# Fitting a minibinder to the Letm1 RBD domain of yeast YLH47

How does a small protein grip a surface that is both greasy and charged? This site on the Letm1 RBD domain of YLH47, a mitochondrial protein from Saccharomyces cerevisiae, mixes tyrosines and leucines with lysines and arginines. A binder has to cover the nonpolar side chains without stranding the neighboring charges away from water.

Target sequence: KLENLRNTRKLMSEIIKNNKSHFKPNNISEEQKALFNRFYTHVRATGVPESRQQLIEVARLFTDDTVLDNVTRPYLIALAKYMNLQPFGTDVMLRYRIRYKMLELKKDDLSIYYEDAEQLSLSELKTACASRGIRSVDVEPSVLYSNLRLWLNMRLKDKIPSTLLIMATAYNYGNVQSKESLYDALCDVLIGIPD

Starting minibinder: SRELLERVKREVKSVGNGDYRALAEVLRLAADRIDISDEEERLAERLLDELRSDNVDIEAVLNLLFSIDDVADDYDNFDMSEVVYDFLKFFFKR

All structures and binding outcomes here were computed predictions, not measurements.

In the starting complex, binder helices 4 and 5 laid Phe66, Tyr85 and Phe92 along a strip formed by the target's Tyr96, Tyr100 and Leu103, while binder aspartates paired with positive charges nearby. Each mutant was built from, and compared with, the best design so far, called the template.

## Ile36Leu + Asp69Ala

Predicted binding was reduced by Ile36Leu + Asp69Ala. Binder position 36, in a loop, had no stable contact with the target before or after. Asp69, on helix 4, had rested against target Leu103 and formed a salt bridge with target Lys106. Alanine kept only the nonpolar contact. The lost charge pair was a plausible cause, though this mutant could not separate the mutations. Neither was kept.

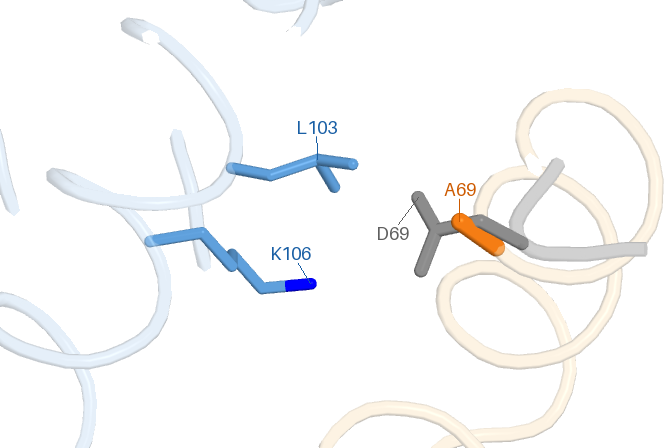
Asp69Ala beside target Leu103 and Lys106, with the old side chain in gray, the new one in orange and target residues in blue. The close-ups each come from a single predicted structure, whose polar contacts are dashed; only those that persist from model to model count as bonds in the text.

## Asp69Ala

On its own, Asp69Ala also reduced predicted binding. The salt bridge to target Lys106 disappeared again, as did the hydrogen bond from binder Ser81 to that lysine and the bridge from binder Asp73 to target Arg155. This suggested that the carboxylate at 69 helped organize a wider polar network, which a methyl group could not do. The starting design remained the template.

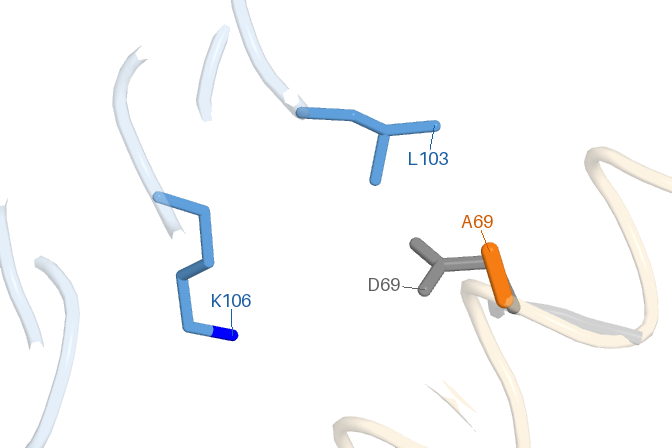
Asp69Ala with target Leu103 and Lys106.

## Lys93Asp

With Lys93Asp, predicted binding improved. In the loop at the binder's C-terminus, lysine had leaned on target Tyr100 and paired with target Glu104. Aspartate instead hydrogen-bonded to Tyr100, while bringing its negative charge close to Glu104. Elsewhere, binder Phe78 gained contact with target Tyr114.

Trading a salt bridge for neighboring like charges would usually look costly. Exposed salt bridges are often worth little, however, and the new contacts may have outweighed the loss. This mutant became the template.

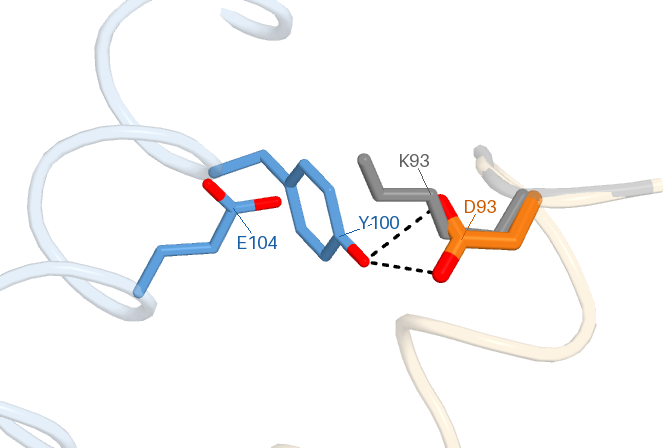
Lys93Asp near target Tyr100 and Glu104.

## Phe78Asp + Leu88Gly

Phe78Asp + Leu88Gly, both on helix 5, slightly improved predicted binding. Binder Phe78 had lain against target Leu110 and Tyr114. Aspartate still touched the leucine and formed a hydrogen bond with the tyrosine. Binder Leu88 had contacted target Tyr100 and Leu103, whereas glycine only grazed Tyr100.

Binder Asp93 also lost its hydrogen bond to target Tyr100. A polar partner for Tyr114 may have offset these losses, but neither mutation could be credited alone. Both were carried forward.

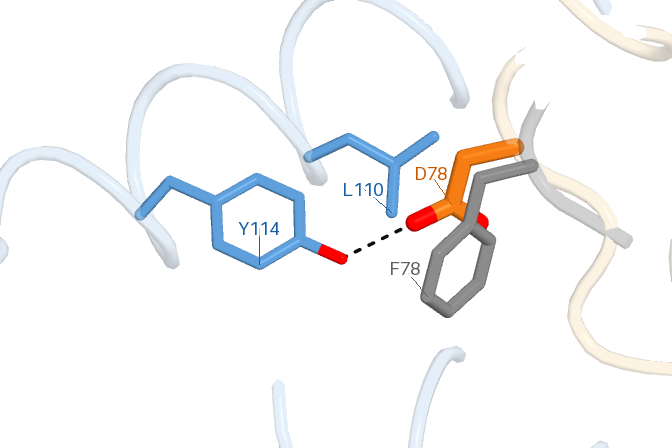
Phe78Asp beside target Leu110 and Tyr114.

## Asp78Leu

Asp78Leu reduced predicted binding and was dropped. Leucine made nonpolar contact with target Leu110 and Tyr114, much as the original phenylalanine had, but could not hydrogen-bond to the tyrosine. The salt bridge from binder Asp73 to target Lys106 was also lost. Taken together, the residues tried at 78 suggested that this edge of the site suited a hydrogen-bond acceptor better than hydrophobic bulk.

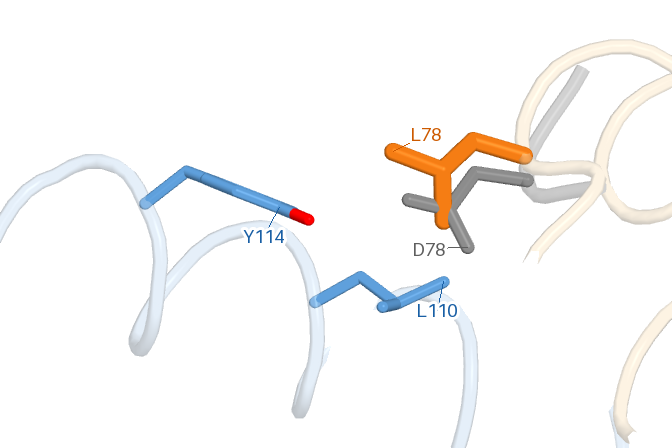
Asp78Leu with target Leu110 and Tyr114.

## Glu59Tyr

Predicted binding was essentially unchanged by Glu59Tyr. On binder helix 4, glutamate had touched target Tyr96. Tyrosine kept that contact, added a backbone hydrogen bond to the same residue and reached target Val92. Meanwhile, binder Asp78 lost its hydrogen bond to target Tyr114, so gains and losses may have canceled. The template kept Glu59.

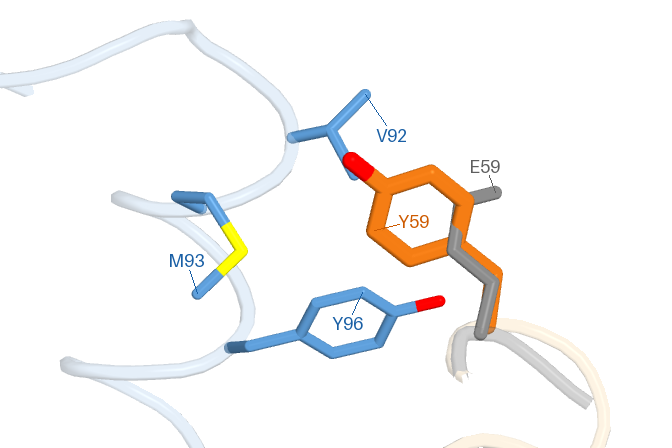
Glu59Tyr near target Val92, Met93 and Tyr96.

## Ser81Ile + Tyr85His

For Ser81Ile + Tyr85His, predicted binding was probably reduced. On binder helix 5, Ser81 had hydrogen-bonded to target Lys106. Isoleucine, lacking a hydroxyl, simply pressed against that lysine and target Leu110. Histidine at 85 retained the tyrosine's contacts with target Tyr100, Leu103, Glu104 and Lys107, but not its backbone hydrogen bond to Tyr100. Binder Phe66 also lost touch with target Leu103. Either mutation could have been responsible, and neither was retained.

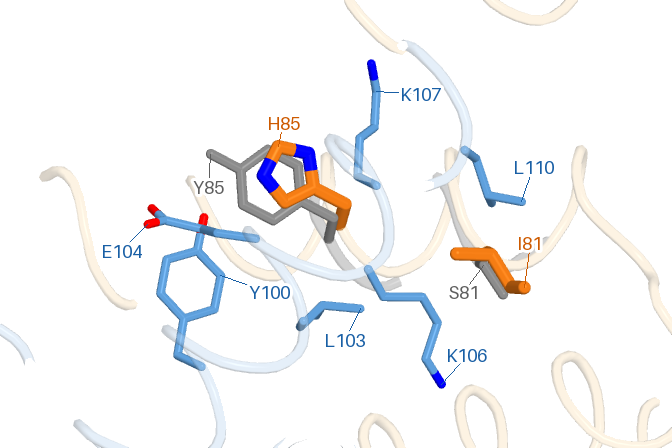
Ser81Ile + Tyr85His among target Tyr100, Leu103, Glu104, Lys106, Lys107 and Leu110.

## Glu41Arg

Glu41Arg improved predicted binding. Position 41 sat on binder helix 3, where neither glutamate nor arginine made lasting contact with the target. The swap made the binder less negative, but the contacts did not explain the result. Arg41 joined the template.

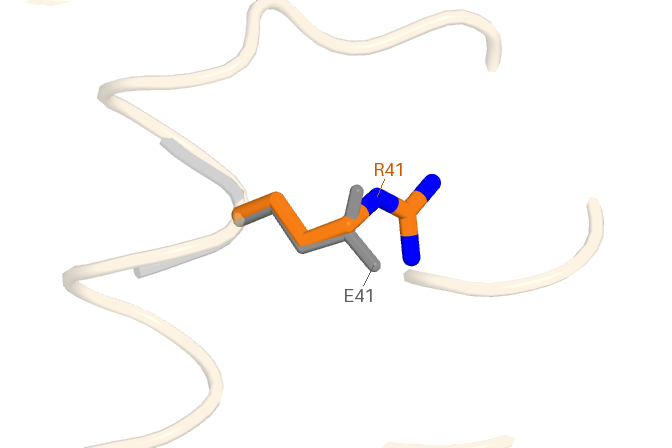
Glu41Arg, with no target residue close enough to be drawn.

## Asp73Glu + Tyr85Phe

Asp73Glu + Tyr85Phe left predicted binding about the same. On binder helix 4, the longer glutamate preserved Asp73's salt bridges to target Lys106 and Arg155 and its backbone hydrogen bond to target Lys159. At 85, phenylalanine still covered target Tyr100, Leu103, Glu104 and Lys107, but gave up the hydrogen bonds to Tyr100 and Glu104.

The ring therefore seemed to matter more than its hydroxyl, although a new salt bridge from binder Glu82 to target Lys107 might have compensated. The template stayed as it was.

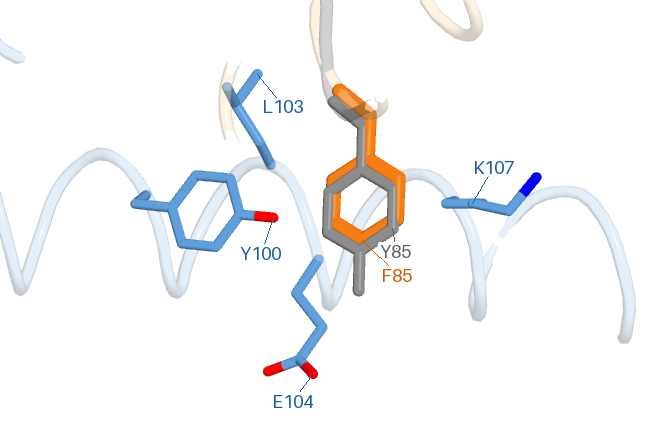
Tyr85Phe with target Tyr100, Leu103, Glu104 and Lys107.

## Val71Ala

Val71Ala made no appreciable difference to predicted binding. Although it belonged to binder helix 4, position 71 did not consistently engage the target as either valine or alanine, which may explain why trimming it was tolerated. The mutation was not adopted.

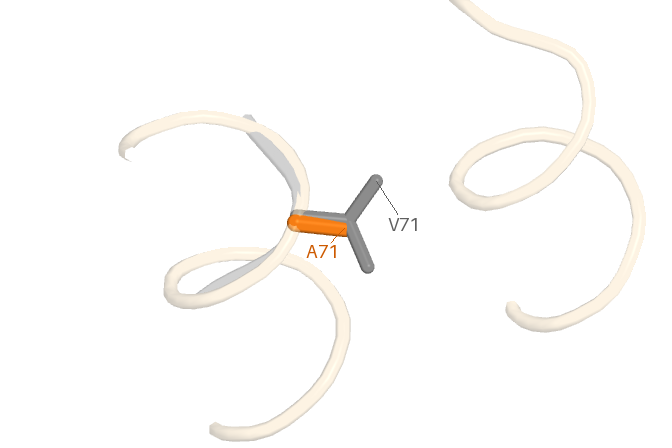
Val71Ala, with no target residue near enough to appear.

## Phe66Gln + Glu82Tyr

Predicted binding was greatly reduced with Phe66Gln + Glu82Tyr. Phe66, on binder helix 4, had nestled among target Tyr96, Arg99, Tyr100 and Leu103, while Glu82, on helix 5, had lain against target Lys107. The mutant could not be placed reliably on the target, so its new contacts were unknown. Putting a polar amide in place of a central aromatic ring was a likely cause, but Glu82Tyr could also have contributed. Both were discarded.

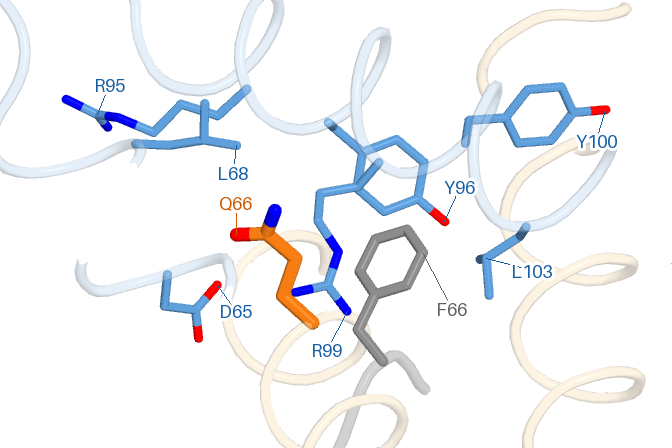
Phe66Gln with target residues including Tyr96, Arg99, Tyr100 and Leu103.

## Tyr85His

Made alone, Tyr85His sharply reduced predicted binding. Histidine still touched target Leu103, Glu104 and Lys107, but this time lost contact with target Tyr100 altogether, along with the hydrogen bond to Glu104. Since the phenylalanine mutant had managed without tyrosine's hydrogen bonds, histidine's smaller, more polar ring was the likelier problem. Tyr85 stayed.

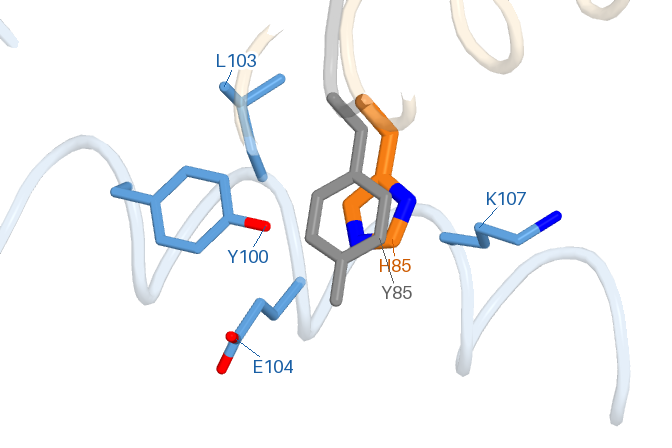
Tyr85His beside target Tyr100, Leu103, Glu104 and Lys107.

## Tyr85Leu + Gly88Phe

Tyr85Leu + Gly88Phe brought a large reduction in predicted binding. Leucine at 85 reached target Tyr100 and Lys107 but no longer Leu103 or Glu104. Phenylalanine at 88 settled against Tyr100, which glycine had only brushed. The whole binder shifted, breaking the salt bridges from its Asp69 and Asp73 to target Lys106, and from its Asp70 to target Arg99. The missing ring at 85, the added bulk at 88, or both may have displaced it. The pair was set aside.

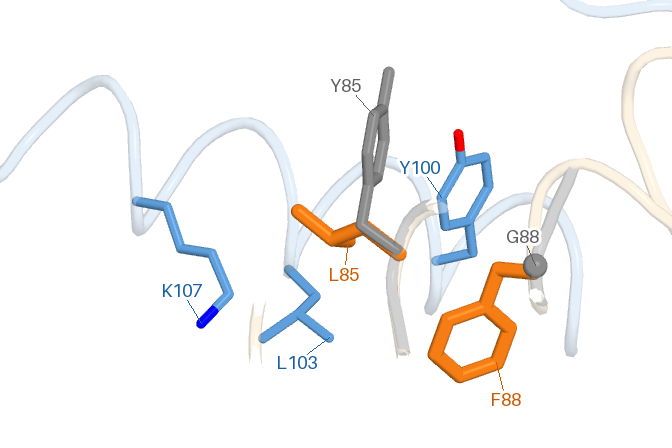
Tyr85Leu + Gly88Phe near target Tyr100, Leu103 and Lys107, with the old binder laid onto the new pose.

## Ser81Trp

With Ser81Trp, predicted binding was much reduced. Tryptophan exchanged serine's hydrogen bond to target Lys106 for packing against target Lys106, Lys107 and Leu110. Nearby, binder Asp69 lost its salt bridge to Lys106, and binder Asp78 lost contact with Leu110. The large ring apparently made its contacts at its neighbors' expense, and the template kept Ser81.

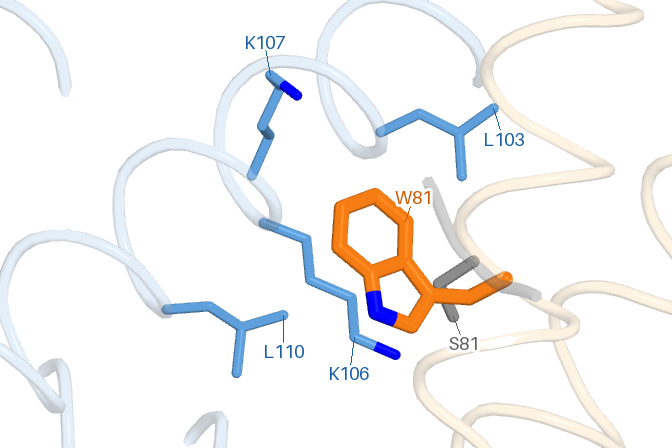
Ser81Trp among target Leu103, Lys106, Lys107 and Leu110.

## Glu41Arg + Phe78Asp + Leu88Gly + Lys93Asp

The best design carried these four mutations. Its predicted binding was greatly improved over the start, and its interface was modelled with confidence.

Final sequence: SRELLERVKREVKSVGNGDYRALAEVLRLAADRIDISDEERRLAERLLDELRSDNVDIEAVLNLLFSIDDVADDYDNDDMSEVVYDFGKFFFDR

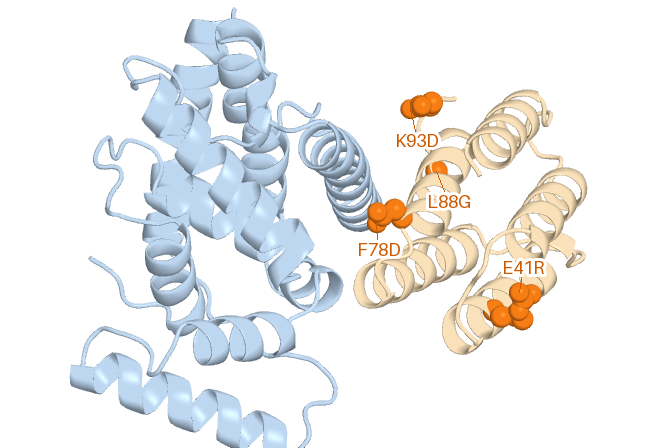
The final complex, with the target in pale blue, the binder in pale orange and the side chains that differ from the start as orange spheres.

## What this target wants

The predictions favored an aromatic center bordered by acids. Binder Phe66, Tyr85 and Phe92 covered the target's Tyr96, Tyr100 and Leu103 strip, with position 85 apparently needing tyrosine or phenylalanine. Binder carboxylates at 69, 70, 73 and 76 met the basic group of target Arg99, Lys106, Arg155 and Lys159. Small, polar Ser81 suited the space beside target Lys106, and binder Asp78 offered target Tyr114 a hydrogen bond. Arg41 and Asp93 were also favored in the binder, although neither made a steady contact in the final interface.

The predictions argued against removing the binder's charge at 69, placing leucine at 78, crowding 81 or putting histidine at 85. Judging only from paired mutations, they also disfavored a polar residue at 66, and leucine at 85 combined with a bulky ring at 88.